# Antibody substitutions at the surface of a GreA/GreB domain protein

The starting design is an antibody Fv modelled against a Bacillaceae protein containing the C-terminal domain of transcription elongation factor GreA/GreB. All structures and binding outcomes here are computed, not measured.

Target: MSHKVYHPLGESLIRQLAFIDKNCTEFISSYFSSDTREYLNFFYKYTHEVQKYLLSFSALSEDISVVPKIFIESQVSLMYLDNKQTEQFTICFPDQSDPDKGNISFLSPVGSQLLLRSAGEKLVLTTPGGSTEVFIKEIKFKSNW

Starting design: VH: QVQLQESGPGLVKPSETLSLTCTVSGFSSRFSSYHWVRQAPGKGLEWLGVIDGRGRTKYNTPFTSRLTISVDTSKNQFSLKLSSVTAADTAVYYCARGFNNILDHWGQGTLVTVSS VL: EIVLTQSPDFQSVTPKEKVTITCRASQSVSSNLHWYQQKPDQSPKLLIKHASTLQSGIPSRFSGSGSGTDFTLTINSLEAEDAATYYCQQTKSYPFTFGQGTKLEIK

The predicted pose of the binder on its target:
Amino acid sequence: MSHKVYHPLGESLIRQLAFIDKNCTEFISSYFSSDTREYLNFFYKYTHEVQKYLLSFSALSEDISVVPKIFIESQVSLMYLDNKQTEQFTICFPDQSDPDKGNISFLSPVGSQLLLRSAGEKLVLTTPGGSTEVFIKEIKFKSNW
Amino acid sequence: QVQLQESGPGLVKPSETLSLTCTVSGFSSRFSSYHWVRQAPGKGLEWLGVIDGRGRTKYNTPFTSRLTISVDTSKNQFSLKLSSVTAADTAVYYCARGFNNILDHWGQGTLVTVSS
Amino acid sequence: EIVLTQSPDFQSVTPKEKVTITCRASQSVSSNLHWYQQKPDQSPKLLIKHASTLQSGIPSRFSGSGSGTDFTLTINSLEAEDAATYYCQQTKSYPFTFGQGTKLEIK
């Protein structure tokens, strides 16, 4: 089956597969401090989910502003359960990281815990500064980098 | 842009309390943290402690009995109090903003001399 | 507490040469190791985060590598303005700690 992708989301996902393939063991193992099998399982799962989505993708007629799972280059709205306030982040490649603009690397503690999560999910984000419970309100693709 | 500025007395007498304030301007996030780091003359950097926007703190072990870090969100300020100071506490004191505890913005630093 | 040991403590270097600074942690910090530059009479500045990620605005001649306990900061073509003291810092566990520093001077 041919992946004819003419949309920025499809191009982003293809670039992500190439980036992960080239760099995955070094970057993923750095964030998962578990044995090789565990981080290889995460790498397999992420790329599998990306490939599965690409196979179902129709670039000519699909509205891609709504994304089913958090991928790299997703824009994510989080609600903090303790005070119901929201904050928006864009998950990005490491060289695009700028926390002051809400751009966080997919390798960071916050970014890596959000990957493959879905809207409507609750989870506990654990960072060096502590833990906080969040609700994922919305996932969009960031088209203007 | 995030900017930080330390303020407070430059001279403190032995046995008294060193008190500094850091004024923060610019963008902030739930995952921001606010740190104090010091540097004695001619020496390296020493991490003192951190406070997050919800007031939770962690202190470096030698300072747990003497150090208090606090935040005043209404003034966009966080503060350091170090009690019972000695000449060994003479240093440049830096405030810094962390995102996930990575110190990406630093104040200019202020020298505090402990002398009678 | 995690102790970070840098090597060398001091290095006199020639412009345009490659410089390598190491940081060894007393126990694994995964990739929670960051590099700072402090020029004379200035505040520290973040160079590298998470072992290898270049901070925005930092020249590409700077790079970092390593994970676990052994980390390296590299300056591929040293420039005069790179004369400074370099510190590694770990944020894996409290208390956060800095290395003792590496001072680079220009020959």

HC and LC mark the antibody's heavy and light chains, each numbered sequentially.

The heavy chain makes most of the contacts. HC Phe31 and HC Phe99 rest on a largely hydrophobic surface that includes target Tyr80, Phe89, Ile104 and Val110. HC Arg30 and HC Arg54 form salt bridges with target Asp82, as HC Arg97 does with target Asp100. LC Lys49 hydrogen-bonds to target Ser97.

Each mutant is made from the best design so far, the incumbent, and compared with it.

## Heavy-chain loops CDR-H3 and CDR-H1

What does HC Asn100Asp do, where the asparagine only grazes target Pro109, Val110, Thr127 and Pro128?

Result: The mutant outperforms the start in silico and becomes the incumbent. The aspartate settles against target Pro109, though this contact does not explain why a negative charge helps.

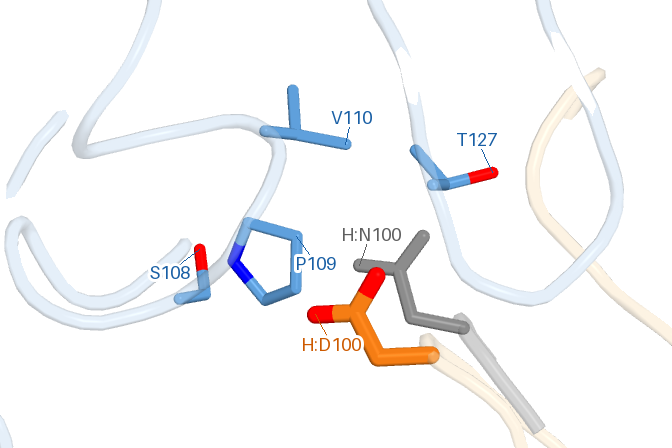
HC Asn100Asp is shown with the old side chain gray, the new one orange, and target Ser108, Pro109, Val110 and Thr127 blue. The close-ups each come from a single predicted structure, whose polar contacts are dashed; a bond that most other predictions lack is treated as absent in the text.

HC Arg30 lies against target Tyr80, pairs with Asp82 and makes a backbone hydrogen bond to Glu87. How does HC Arg30Pro fare?

Result: Predicted affinity is far lower, and arginine stays. The mutant cannot be placed reliably. Proline has neither a positive charge nor a backbone NH, so it probably forfeits both polar interactions.

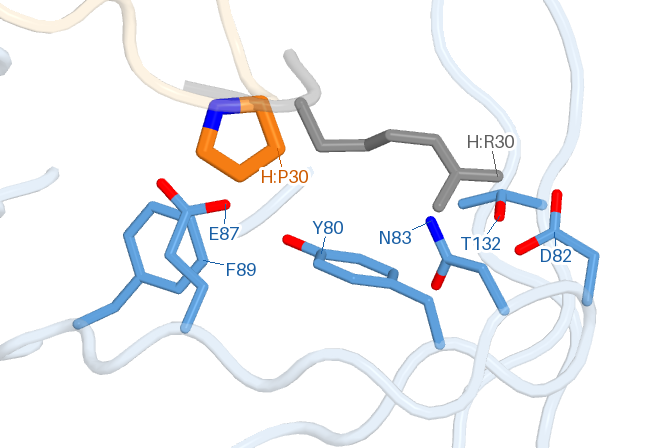
HC Arg30Pro is laid onto the earlier design's pose, near target Tyr80, Asp82 and Glu87.

What about HC Arg30Ser, at the same site beside target Tyr80, Asp82 and Glu87?

Result: It comes out far behind in the prediction, with no dependable pose, and is dropped. Serine keeps the backbone NH, which suggests that arginine's reach and charge are what matter.

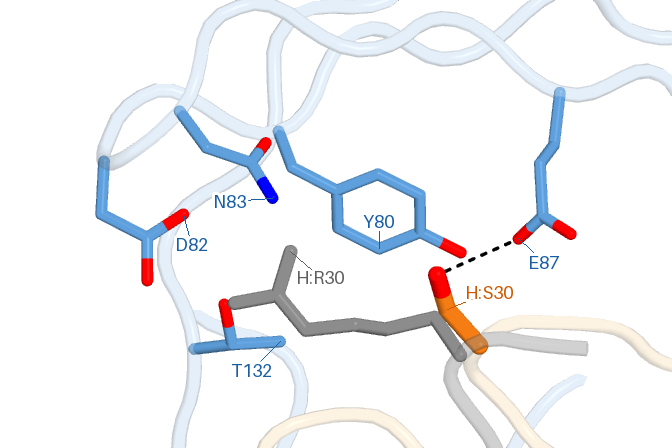
HC Arg30Ser appears with target Tyr80, Asp82 and Glu87.

HC Phe99 nestles among target Phe89, Pro99 and Ile104. What follows from HC Phe99Leu?

Result: The substitution is predicted to impair binding severely and is set aside. Its binding geometry is uncertain. Leucine is hydrophobic too, but may not cover the surface that a flat ring does.

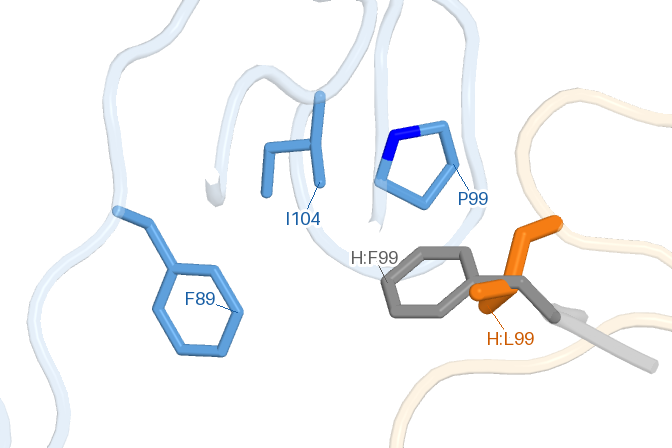
HC Phe99Leu is drawn with target Phe89, Pro99 and Ile104.

How does HC Phe99Ile do against those same target residues?

Result: It underperforms by a wide margin in silico, so phenylalanine remains. Again no trustworthy pose emerges. With both aliphatic shapes falling short, the site seems to need the ring's size or flatness.

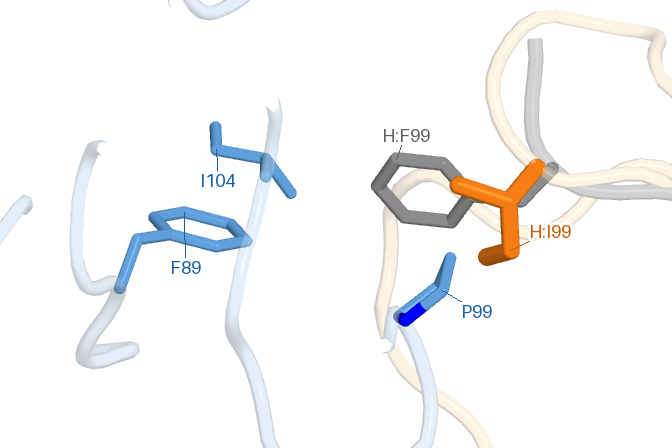
HC Phe99Ile is drawn with target Phe89, Pro99 and Ile104.

HC Ser29 hydrogen-bonds to target Glu87, next to HC Arg30 and its bridge to target Asp82. What is the effect of HC Ser29Asp + HC Arg30Ser?

Result: Predicted affinity is much lower, and the incumbent stands. The complex cannot be modelled with confidence. Aspartate might repel target Glu87, but HC Arg30Ser alone already causes a large drop, so the aspartate's share is unknown.

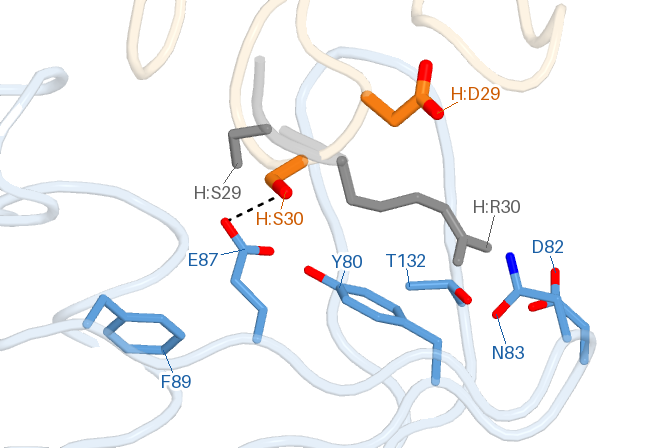
HC Ser29Asp + HC Arg30Ser appears with target Tyr80, Asp82, Glu87 and Phe89.

HC His105 hydrogen-bonds to target Asp100. What happens with HC His105Tyr?

Result: The mutant comes out behind in the prediction and is not kept. Its placement is unresolved. Tyrosine can also donate a hydrogen bond, but its longer side chain may put the donor out of position.

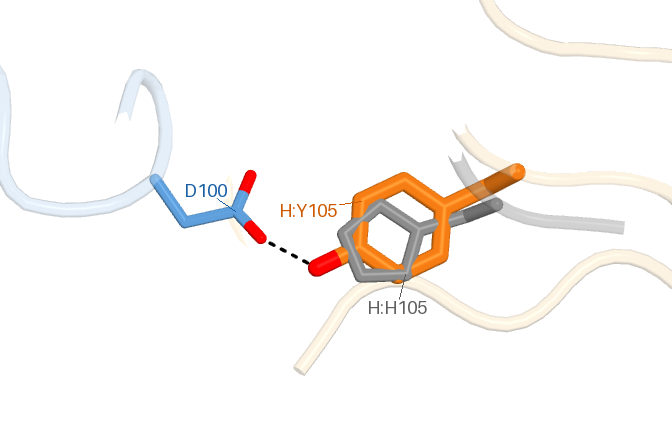
HC His105Tyr is shown beside target Asp100.

HC Arg30 and HC Arg97 pair with target Asp82 and Asp100, respectively. How does HC Arg30Ile + HC Arg97Ser compare?

Result: The pair is predicted to impair binding greatly, and both arginines stay. No reliable pose is found. Losing both salt bridges is a plausible cause, although the cost of HC Arg97Ser is not isolated.

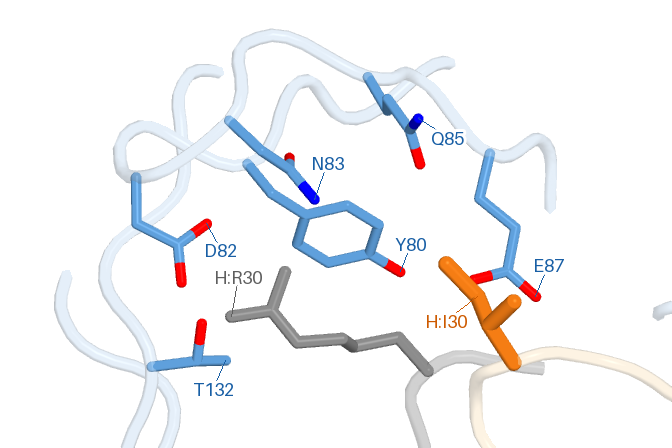
HC Arg30Ile is laid onto the earlier design's pose, near target Tyr80, Asp82 and Glu87.

## The CDR1 loops of both chains

In the incumbent, LC Ser31 hydrogen-bonds to the backbone of target Ser30 and Tyr31. What does LC Ser31Phe change?

Result: Predicted affinity is about the same, and the incumbent is retained. The new ring leans on target Tyr31 in place of those bonds, while HC Arg56 loses a hydrogen bond to the backbone of target Gly129. Gains and losses may roughly cancel.

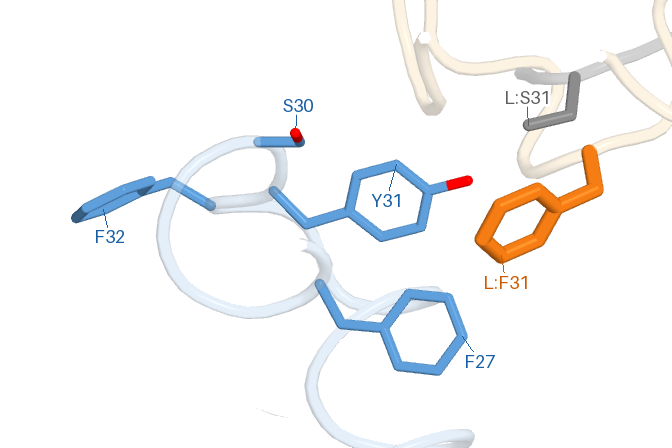
LC Ser31Phe appears with target Phe27, Ser30, Tyr31 and Phe32.

HC Phe27 touches target Pro99 and Asp100, while HC Phe31 now sits among target Tyr80, Phe89, Val110 and Leu125. Where does HC Phe27Ile + HC Phe31Leu land?

Result: It comes out ahead in the prediction, and both substitutions carry forward. HC Leu31 keeps the ring's partners, whereas HC Ile27 makes no lasting target contact. Elsewhere, HC Ser29 gains contact with target Phe89, HC Arg56 with target Ser131, and HC Asn101 with target Pro128, although HC Arg56 gives up its bond to the backbone of target Gly129. Smaller side chains may let the loops settle closer, but neither substitution can be credited alone.

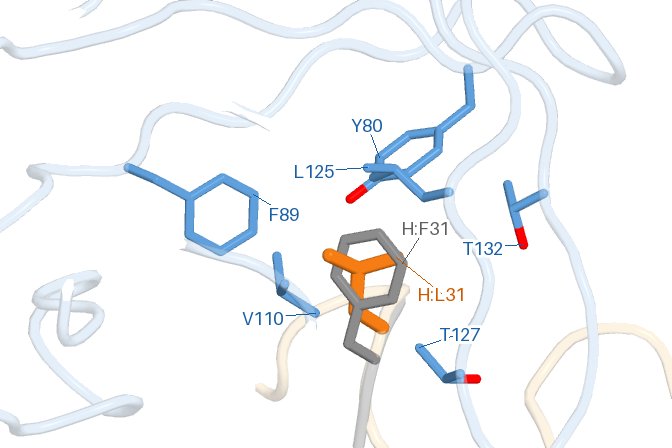
HC Phe31Leu is shown among target Tyr80, Phe89, Val110 and Leu125.

HC Ser29 now touches target Phe89 as well as bonding to Glu87. What does HC Ser29Asn do?

Result: The mutant underperforms heavily in silico, so serine stays. Asparagine still meets target Phe89, but bonds to the backbone of target Pro99 instead of to Glu87. HC Phe99 loses contact with target Phe89, and the light chain's hydrogen bonds rearrange. The larger side chain appears to shift the whole fit.

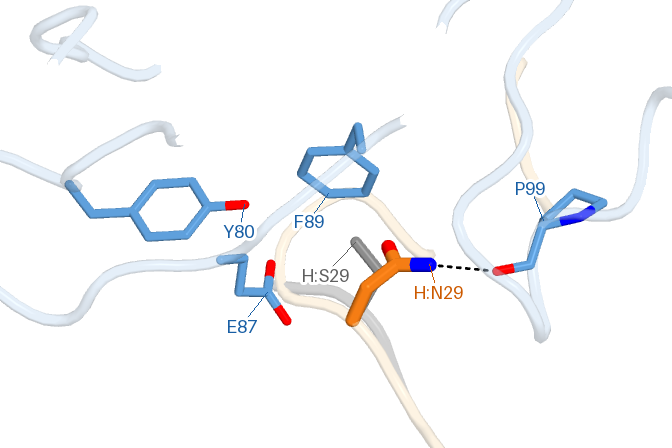
HC Ser29Asn is drawn with target Tyr80, Glu87, Phe89 and Pro99.

## The CDR2 loops and their surroundings

HC Arg56 runs along target Gly130 and Ser131, hydrogen-bonding to the latter's backbone and to target Thr132. HC Phe99 contacts target Phe89, Pro99 and Ile104. How does HC Arg56Glu + HC Phe99Thr fare?

Result: Predicted affinity is far lower, and neither substitution is kept. The pose is uncertain. Given the other mutants at HC position 99, losing the ring could account for the drop, leaving the effect of the charge reversal unknown.

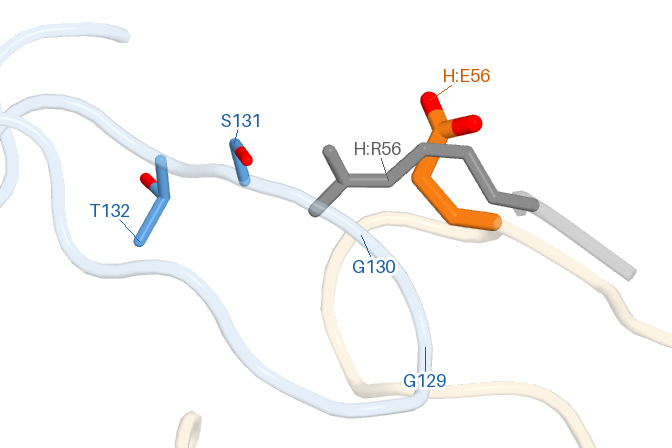
HC Arg56Glu appears with target Gly129, Gly130, Ser131 and Thr132.

HC Asp52 only brushes target Gly129 and Gly130. What comes of HC Asp52Tyr?

Result: The substitution is predicted to improve binding and joins the incumbent. Tyrosine lies against target Pro128 and Gly129, where a proline ring and exposed glycine backbone probably suit an aromatic face. HC Arg30 adds hydrogen bonds to target Asn83 and Thr132, and HC Arg56 adds one to the backbone of target Pro128. Some contacts lapse, including HC Ser29 with target Phe89 and HC Leu31 with target Leu125.

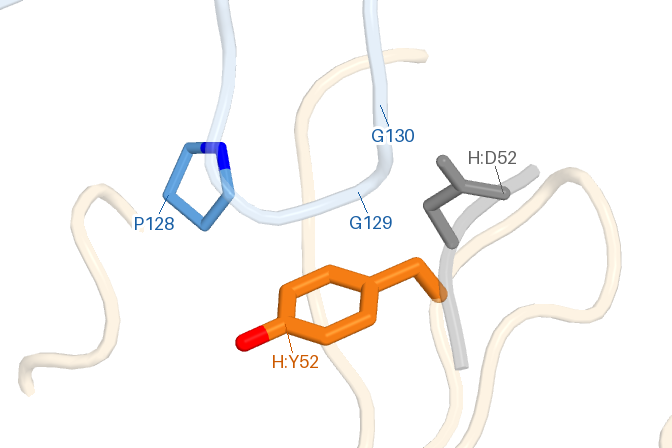
HC Asp52Tyr is shown beside target Pro128, Gly129 and Gly130.

LC His50 has no consistent partner on the target. What is the effect of LC His50Ala?

Result: The mutant comes out about level in the prediction, so histidine stays. Alanine finds no partner either, which probably explains the indifference, despite a few shifts in heavy-chain contacts.

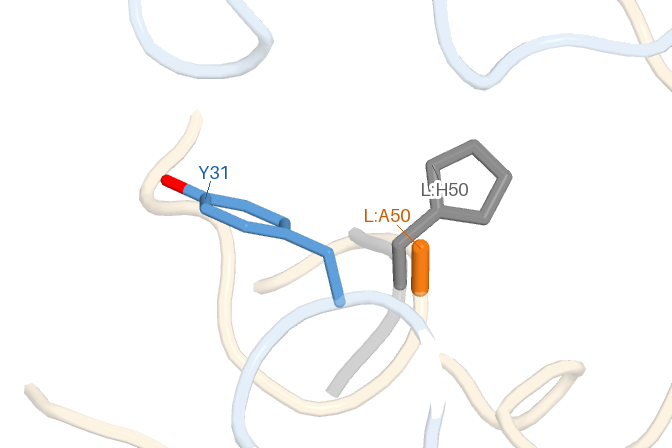
LC His50Ala is drawn with target Tyr31.

## The whole interface

The best design carries HC Phe27Ile + HC Phe31Leu + HC Asp52Tyr + HC Asn100Asp. Its predicted affinity is far higher than the starting design's, and its interface is modelled with confidence.

Final design: VH: QVQLQESGPGLVKPSETLSLTCTVSGISSRLSSYHWVRQAPGKGLEWLGVIYGRGRTKYNTPFTSRLTISVDTSKNQFSLKLSSVTAADTAVYYCARGFDNILDHWGQGTLVTVSS VL: EIVLTQSPDFQSVTPKEKVTITCRASQSVSSNLHWYQQKPDQSPKLLIKHASTLQSGIPSRFSGSGSGTDFTLTINSLEAEDAATYYCQQTKSYPFTFGQGTKLEIK

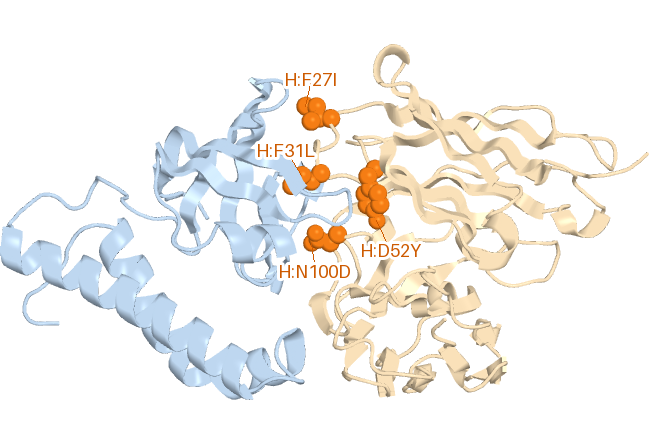
The final complex shows the target in pale blue and the binder in pale orange, with side chains that differ from the start as orange spheres.

The predictions favor positive charges and hydrogen-bond donors facing the target's acidic residues. The clearest case is HC Arg30 at target Asp82, a partner it shares with HC Arg54. HC Arg97 and HC His105 engage target Asp100, and the small HC Ser29 suits target Glu87.

For packing, they favor phenylalanine at HC 99 against target Pro99 and Ile104, and tyrosine at HC 52 against target Pro128 and Gly129. Leucine at HC 31 fits target Tyr80, Phe89 and Val110, at least alongside isoleucine at HC 27. Aspartate is preferred to asparagine at HC 100, for unclear reasons, while the substitutions tried at LC 31 and 50 matter little.

The changes to avoid, according to the predictions, are removing the arginine at HC 30, trading the ring at HC 99 for a smaller nonaromatic side chain, and placing bulkier hydrogen-bonding residues at HC 29 or 105.